# Shaping a helical minibinder against SconC

The site on SconC poses a problem of mixed chemistry. It is largely helical, with hydrophobic side chains lying among lysines, acidic residues and polar loops. A binder has to shield the nonpolar surface from water while leaving the charged groups either solvated or paired.

Every structure here comes from a model, and every effect on binding is computed from those structures rather than measured.

Target sequence: MSSSGPKVIIISSDEEKFPVDQQIAEKSILIKNMINDLNPDGLQEDFEIPTPNVRASVLSKVLEWCEHHRNTQFPEDEDDDIKKSVPVEEWDRSFLKVDQEMLYEIILAANYLNIKPLLESGCKMVAEMIKSKSPEELRRTNSVVRWLSR

Starting design: SREENYQLLPEFFDEGMERALEQMDRAPDESSKKYPRVPARQLRTVFKKLVKFLKEEADDEEDKEFLEELEEEAEEIFEAFIEMIEAELNQ

Folding the sequences together gives this model.
């Protein structure tokens, strides 16, 4: 209860509630647009936003990232066709050192929520894993490639 | 071989496809059932971005050509997958 002002209450697909400051929630462009569309005069009270495609454990990780970056400025509306990308920052790299299952879910959640810098950082982590620079990750992968062979 | 150098890419694809199918099968109700194609379209977008970054890091032209061929094959699979999901929604 030490936070000032109304909270955005983000509800996971398994119905867990995550109250966060509006600044943190608006790292998601999807949520930012919902807030602005339904509260044109600004938030006057707590506002609930369901995220039916994101389960609680994944949402918790995503909001942790948003909290860490609450004061970080990211380029807006950058063209996705820009070829040169920047390396993943050190904190983000450590944050994304999770098992492969969770990394996939974070990436999908970031895309759904339209959190472009998190999506790009996640995809870069996967690209680095794939480029054979980590033998441990290659050895863990006994992939069942049934979808490509169907 | 190049396939060994990029073998995690098929696994990432398989994992994403399996999760999209699980969301369709386990969808409790309205929002999840009405949006089963969202995970599939999200996966397609993520896969394209991943291949873009892999091309940026590729060391030679043969790797880039392999990635372009893989991307083309994956696009056909995504189209079929999305069509399958959309057909189930209309039934």
């Amino acid at each position: 209860m030490s936070s000032s002002g109304p909270k955005v209450i983000i509800i996971s697909s398994d119905e867990e509630k995550f109250p966060v400051d509006q600044q943190i929630a608006e790292k998601s462009i999807l949520i930012k647009n919902m807030i602005n569309d339904l509260n044109p005069d600004g938030l006057q009270e707590d506002f609930e936003i369901p995220t039916p495609n994101v389960r609680a454990s994944v949402l918790s990780k995503v909001l942790e990232w948003c909290e860490h970056h609450r004061n970080t400025q990211f380029p807006e509306d950058e063209d996705d066709d820009i070829k040169k990308s920047v390396p993943v920052e050190e904190w983000d790299r450590s944050f994304l050192k999770v098992d492969q299952e969770m990394l996939y879910e974070i990436i999908l959640a970031a895309n759904y929520l339209n959190i472009k810098p998190l999506l790009e950082s996640g995809c870069k982590m996967v690209a680095e894993m794939i480029k054979s620079k980590s033998p441990e990750e290659l050895r863990r992968t006994n992939s069942v490639v049934r979808w490509l062979s169907r | 071989s190049r396939e060994e150098n990029y073998q995690l890419l098929p696994e990432f694809f398989d994992e994403g496809m399996e999760r999209a199918l699980e969301q369709m099968d386990r969808a409790p109700d309205e929002s999840s059932k009405k949006y089963p194609r969202v995970p599939a379209r999200q996966l397609r977008t993520v896969f394209k971005k991943l291949v873009k970054f892999l091309k940026e890091e590729a060391d030679d032209e043969e790797d880039k050509e392999f990635l372009e061929e893989l991307e083309e094959e994956a696009e056909e699979i995504f189209e079929a997958f999305i069509e399958m999901i959309e057909a189930e929604l209309n039934q």

The binder has 91 residues, and the calculation cannot reliably place its starting sequence on SconC. Each candidate adds mutations to the working design, meaning the best design so far.

## Helices 1 and 2 and the surface opposite

Candidate 1 carries L8Y, E11M and S31E, and predicted affinity stays about level. Helix 1 gains an aromatic ring and loses an acid, while helix 2 gains an acid. Neither design has a dependable pose from which to read contacts, and the starting sequence remains the working design.

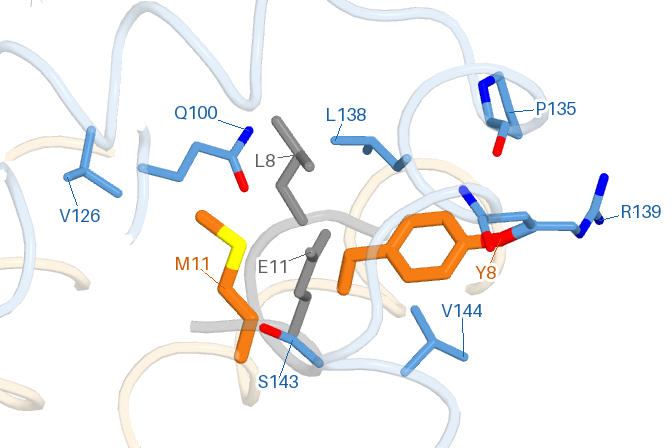
L8Y and E11M, with old side chains in gray, new ones in orange, and target residues including P135, L138 and R139 in blue. The close-ups each come from a single predicted structure, whose polar contacts are dashed; the description keeps to bonds found in a majority of the models.

Candidate 2, with E4I, R19K and L21K, is predicted to bind much as before. These mutations rearrange charge and hydrophobicity along helix 1, but the binder's placement stays uncertain and none is kept.

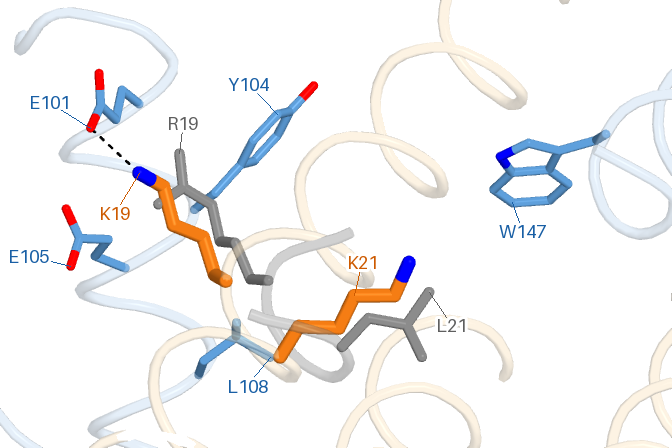
R19K and L21K, with target E101, Y104, E105, L108 and W147.

Candidate 3 combines F12L, L50E, F53V and L54E, and predicted affinity falls. Helix 2 trades two leucines for acids, and each of the first two helices loses a ring. The loss of nonpolar surface is a plausible cause, though there is no reliable pose to test it against. The set is dropped.

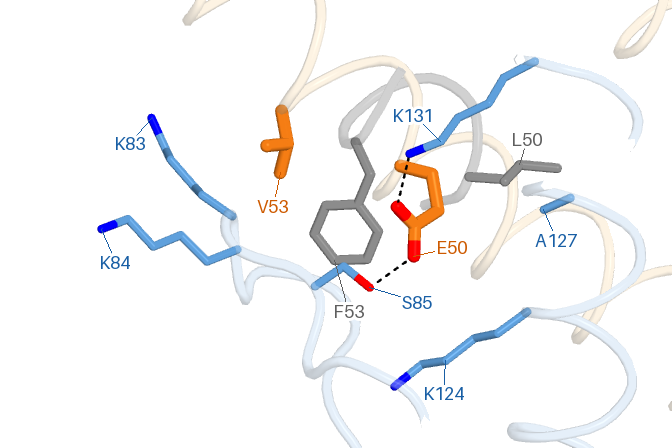
L50E and F53V, with the old binder laid onto the new pose and target residues including S85, K124 and A127.

Candidate 4 introduces Q7A, L9G and D14N, with no clear change in predicted binding. Helix 1 sheds bulk and a negative charge without finding a defined position on the target, so the working design stands.

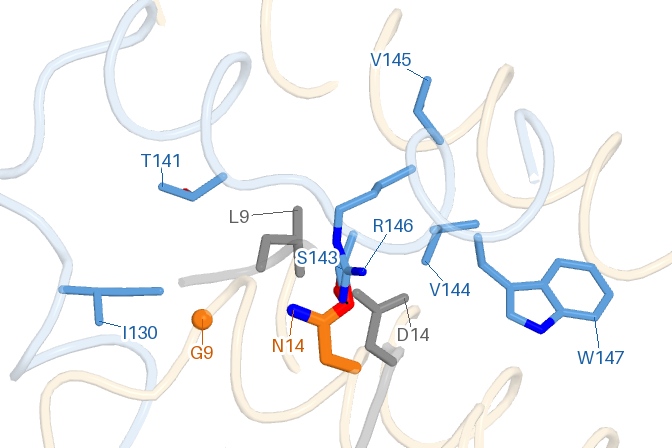
D14N and L9G, with target residues including I130, V144, V145 and W147.

Candidate 5, bearing L9Y, M17F, V46Q and I77Y, is disfavored by the calculation and discarded. It adds rings to helices 1 and 3 and replaces a small hydrophobe on helix 2 with an amide. With the pose unresolved, contacts cannot explain the decline.

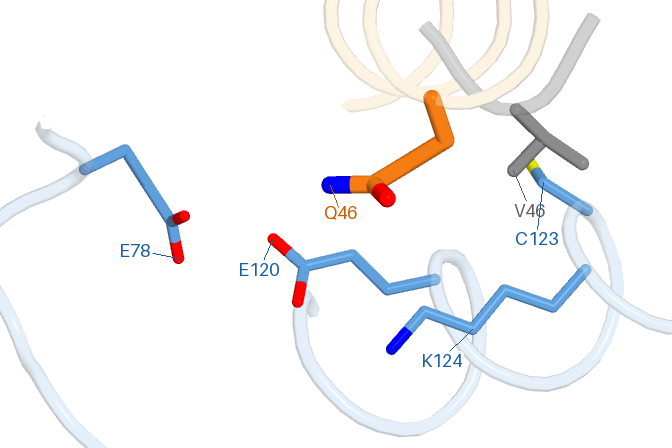
V46Q, with the old binder laid onto the new pose and target E78, E120, C123 and K124.

Candidate 6 makes L8Q, E11D, F13K and L54F and is predicted to bind worse. Two hydrophobic positions on helix 1 turn polar, an acid shortens, and a helix 2 leucine becomes bulkier. The binding geometry is again uncertain, and the mutations are left behind.

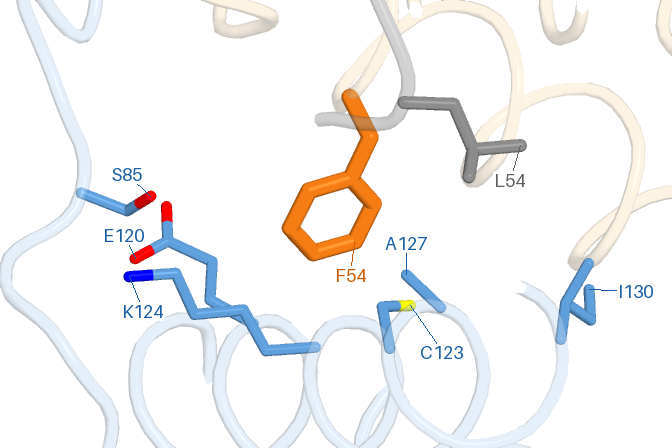
L54F, with target residues including C123, K124, A127 and I130.

With F13W, R19H and L43A in candidate 7, predicted affinity hardly moves. A larger ring and a mostly neutral histidine on helix 1, together with a trimmed side chain on helix 2, yield no trustworthy placement. Nothing carries forward.

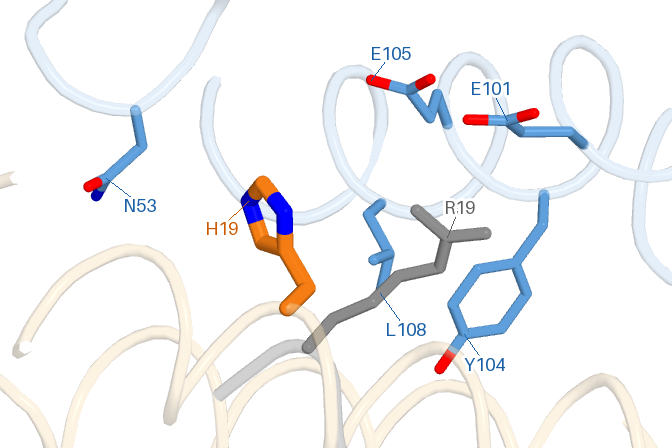
R19H, with target N53, E101, Y104, E105 and L108.

## Helix 2 and the patch around target C123

Candidate 8 brings F13L, Y35R and K49T, and predicted affinity rises. The binder now has a readable pose, with T49 on helix 2 resting against target E120 and C123. Binder L13 and R35 make no persistent contact. A compact, uncharged threonine may suit the cysteine's surroundings better than a long lysine, although its effect is not isolated. All three mutations enter the working design.

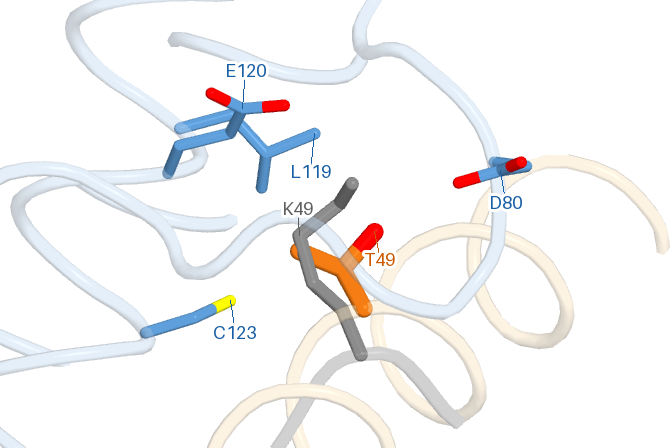
K49T, with target D80, L119, E120 and C123.

Candidate 9 adds L9F, E18D, Q23R and Q42F, which the calculation disfavors. In the working design, Q42 has a backbone hydrogen bond with target N111 and leans on target Y112. Binder L9 and Q23 graze target I130 and N53, respectively, while binder E18 has no lasting partner. The candidate loses its defined pose, perhaps because the new rings crowd the interface, and is rejected.

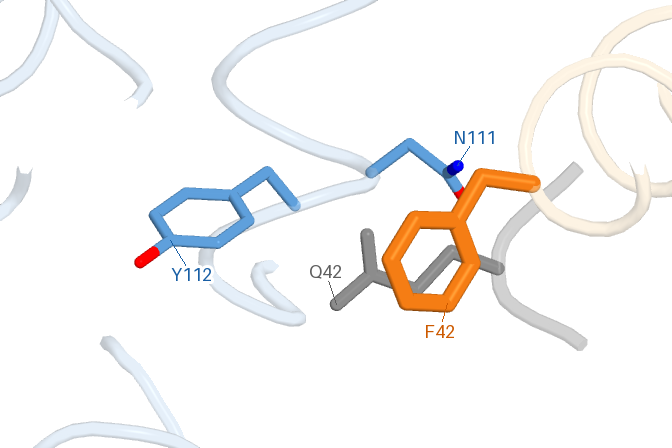
Q42F, with target N111 and Y112.

Under D14I, L50W and F53L in candidate 10, predicted affinity falls. Beforehand, binder L50 sits on target V126 and A127, binder F53 spans target S85, E120, C123 and K124, and binder D14 just reaches target L148. Afterward no reliable pose remains. Tryptophan may be too large for the first of these spots, and leucine too small to replace the ring in the second. The working design is unchanged.

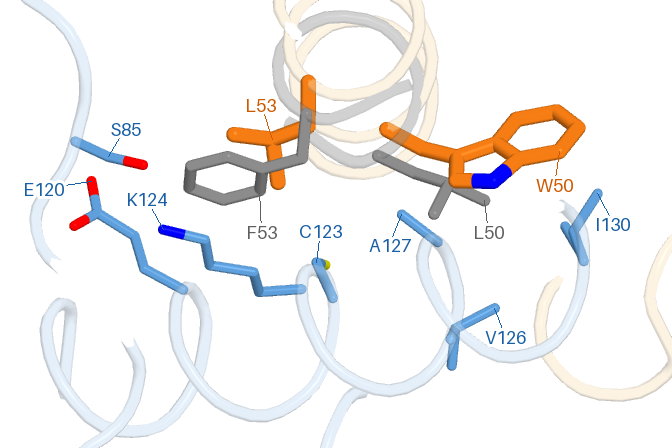
F53L and L50W, with the variant laid onto the earlier design's pose and target residues including C123, K124, V126 and A127.

## Helix 1 and the target's C-terminal stretch

Candidate 11, with N5D and E15S, is predicted to bind about equally well and is not adopted. Binder N5 hydrogen bonds to the backbone of target K133 and lies against P135 and L138, whereas D5 only brushes target I130. Position 15 exchanges target V144 for a glancing contact with Y104. Elsewhere, binder Y6 gains target K131 and binder E11 loses target V145. The thinner contacts do not account for the level result.

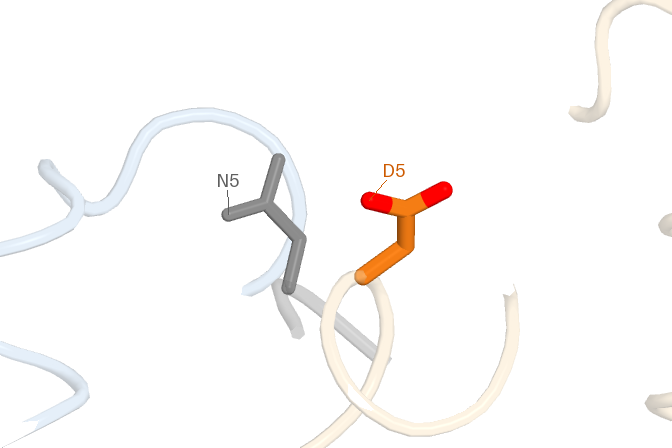
N5D, with the old binder laid onto the new pose and no target residue near enough to draw.

Candidate 12 pairs F12L with I77A and is favored by the calculation. The pose shifts: where F12 lay on target Y104, L12 nestles among target V144, V145 and L148. Binder G16 and R19 also release target Y104, and R19 gives up its salt bridge with target E105 and meets S149. Binder R2 gains target K131, and binder V46 gains target W147.

Helix 1 may profit from this nonpolar C-terminal patch. Position 77, on helix 3, holds no steady contact in either form, but could act through the fold. Both mutations are kept.

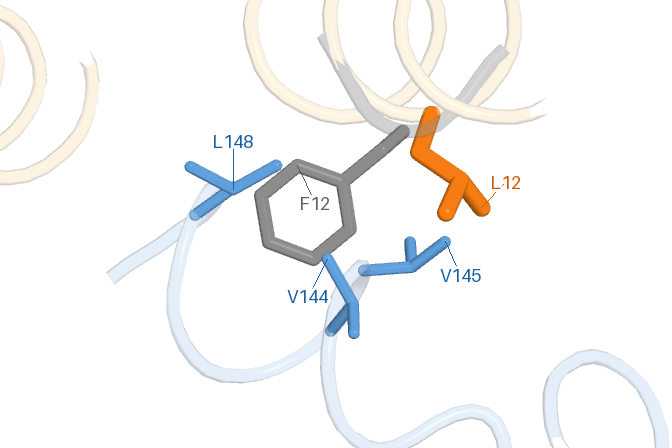
F12L, with the old binder laid onto the new pose and target V144, V145 and L148.

Candidate 13 carries G16A and K55A, and predicted affinity drops. The new methyl group at position 16 firms up a faint contact with target S149, while position 55 on helix 2 stays unengaged. The pose moves, however, separating binder L8 from target L138, L12 from target V144, and T49 from target E120. Those losses may outweigh the gain, and the pair is set aside.

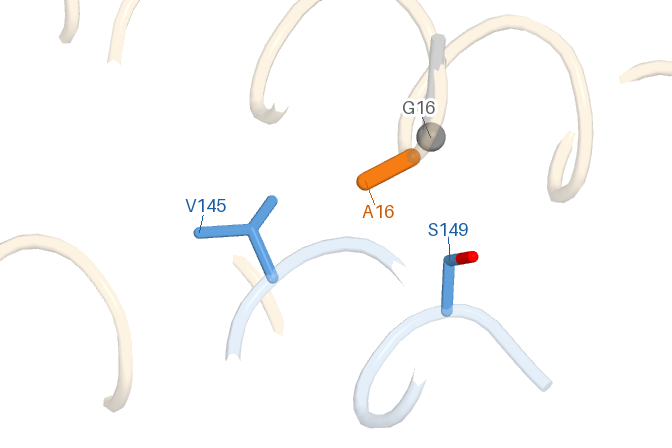
G16A, with target V145 and S149.

R19E and D59E, in candidate 14, leave predicted binding essentially unchanged. Binder E19 hydrogen bonds to target S149, which the arginine simply rested against, while lengthening the loop acid at 59 removes its salt bridge to target K131. Binder L12 trades target V144 for L138, N5 loses target P135, and T49 loses target E120. Gains and losses may cancel, and the working design stays as it is.

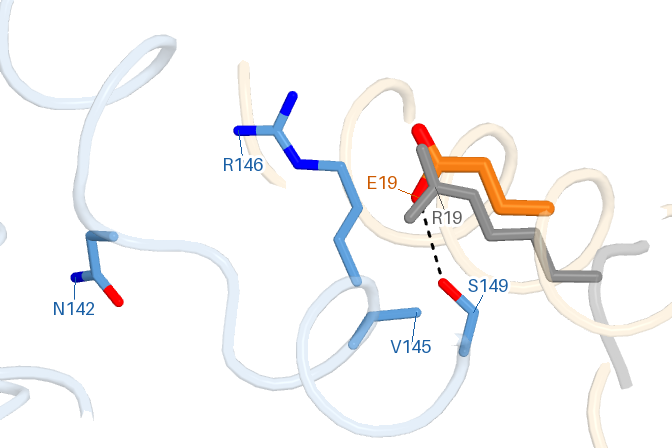
R19E, with target N142, V145, R146 and S149.

## Both helices around target L148 and Y104

Candidate 15 combines E15Q, G16A, P39L and L50I and is predicted to bind better. On helix 1, Q15 settles onto target V145, which the glutamate only skimmed, and position 16 moves from the edge of target S149 onto L148. On helix 2, L39 reaches target W147 and L148, where proline had no stable contact. I50 keeps target V126 and A127 and exchanges I130 for C123.

Binder L9, L12 and R19 also pick up target I130, N142 and L148, respectively. Binder V46 lets go of target N111 and W147, and T49 of target E120. Fuller burial of target L148 could explain the gain, as could removing a proline from a helix. G16A also appears in the disfavored candidate 13, so its own value is unclear. All four are carried forward.

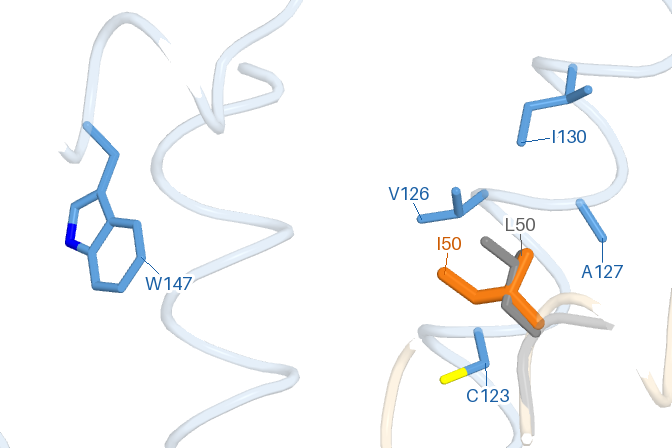
L50I, with target C123, V126, A127, I130 and W147.

Candidate 16 makes L13F, R19E and E22N, and predicted affinity rises sharply. The direct contacts of these helix 1 residues explain little: positions 13 and 22 have no consistent partner before or after, and position 19 stays on target L148. Elsewhere, binder L12 gains target Y104, L39 gains target L108, and Q42 gains target Y112, while I50 loses target A127.

The restored phenylalanine might adjust how the binder's helices sit together, but no mutation can be singled out, and R19E was earlier part of a neutral pair. This becomes the working design.

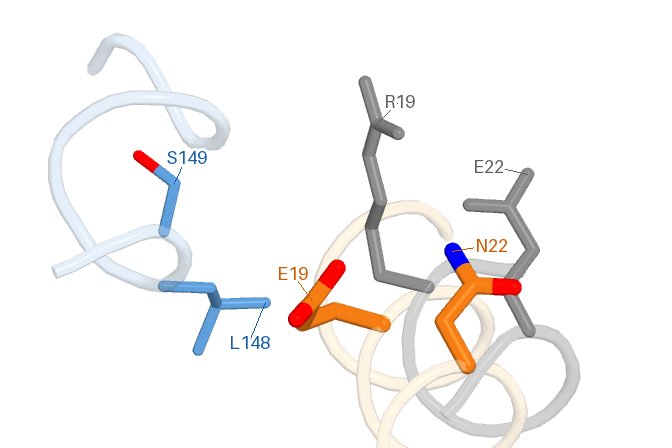
R19E and E22N, with target L148 and S149.

Candidate 17, with L12F, Q23M and T49L, is favored by the calculation. Binder F12 retains target Y104, N142 and V144 and touches V145 in place of W147. M23 lies along target L148 and S149, where glutamine only approached L148. L49 keeps target C123 and extends to L119. Binder I50 regains target A127, although L39, Q42 and T45 lose contacts with target L108, Y112 and N111, respectively.

Each mutation offers more nonpolar surface, a likely shared reason for the gain, and all are kept. Since the reverse mutation, F12L, was part of an earlier gain, the preference at 12 may depend on its surroundings.

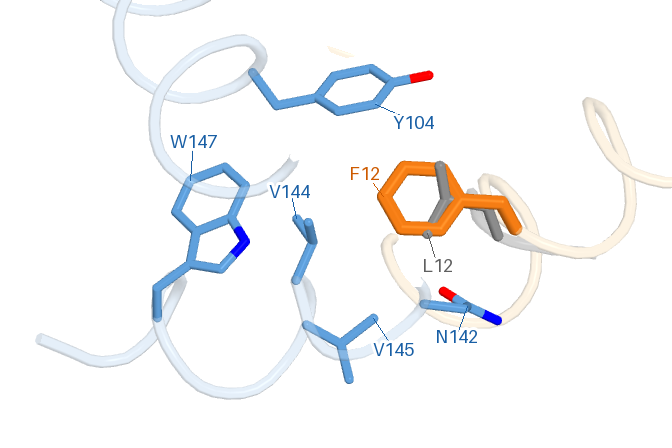
L12F, with target Y104, N142, V144, V145 and W147.

Candidate 18 introduces F12Y, F13L and D59E, and predicted affinity falls steeply. Binder Y12 hydrogen bonds to the backbone of target L138 and keeps N142, but leaves Y104, V144 and V145. F13, which by now touches target Y104, loses that contact as leucine, and E59 lacks the salt bridge to target K131. Binder E4, L9 and E19 part from target R139, I130 and L148, respectively, while binder Q15, L43 and L54 gain target V145, L148 and K131.

Satisfying the tyrosine hydroxyl may draw helix 1 off its hydrophobic seat. F13L and D59E have each appeared before without a net penalty, which casts suspicion on F12Y, though either could matter more in this setting. The candidate is discarded.

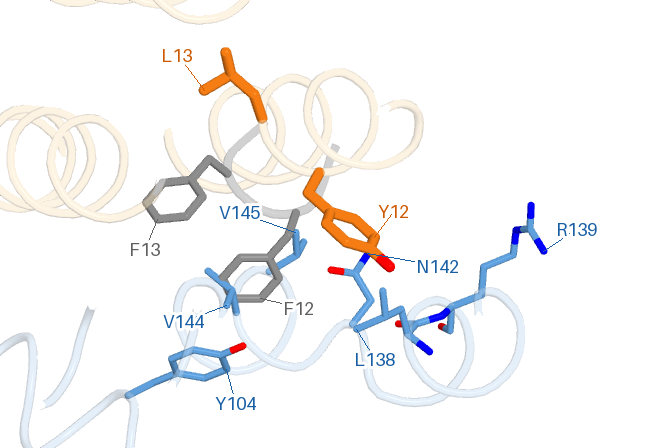
F12Y and F13L, with target Y104, L138, R139, N142, V144 and V145.

## The whole interface

Candidate 17 is the best design overall, with a confidently modelled interface and far better predicted binding than the start. It carries E15Q, G16A, R19E, E22N, Q23M, Y35R, P39L, K49L, L50I and I77A, with positions 12 and 13 back at phenylalanine.

Final design: SREENYQLLPEFFDQAMEEALNMMDRAPDESSKKRPRVLARQLRTVFKLIVKFLKEEADDEEDKEFLEELEEEAEEAFEAFIEMIEAELNQ

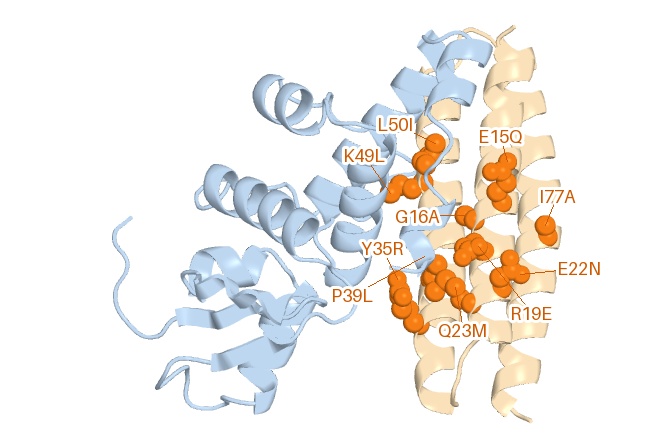
The final complex, with the target in pale blue, the binder in pale orange, and side chains that differ from the start as orange spheres.

The predictions favor two hydrophobic helical faces with polar anchors at their ends. On helix 2, they favor aliphatic side chains: V46 against target I107, and L49, I50 and L54 along target L119, C123, V126, A127 and I130. Beside them, the ring of binder F53 covers target S85, E120, C123 and K124. On helix 1, L8 and L9 cover target I130, P135 and L138, while F12 and F13 meet target Y104 and F12 extends to V144 and V145. Binder E19, M23 and L39 gather around target L148.

At the edges, the model pairs binder acids E4 and D59 with target R139 and K131, respectively. Hydrogen bonds run from the amide of binder N5 to the backbone of target I130 and K133, from binder R35 to that of target L148 and R150, from binder Q42 to that of target L108, and from binder E56 to target S85.

Because the mutations come in groups, the cautions are inferences. The predictions lean against polar replacements at binder 46, 50 and 54, added rings at 9, 42, 50 and 54, a smaller side chain at 53, and a hydroxyl on the ring at 12.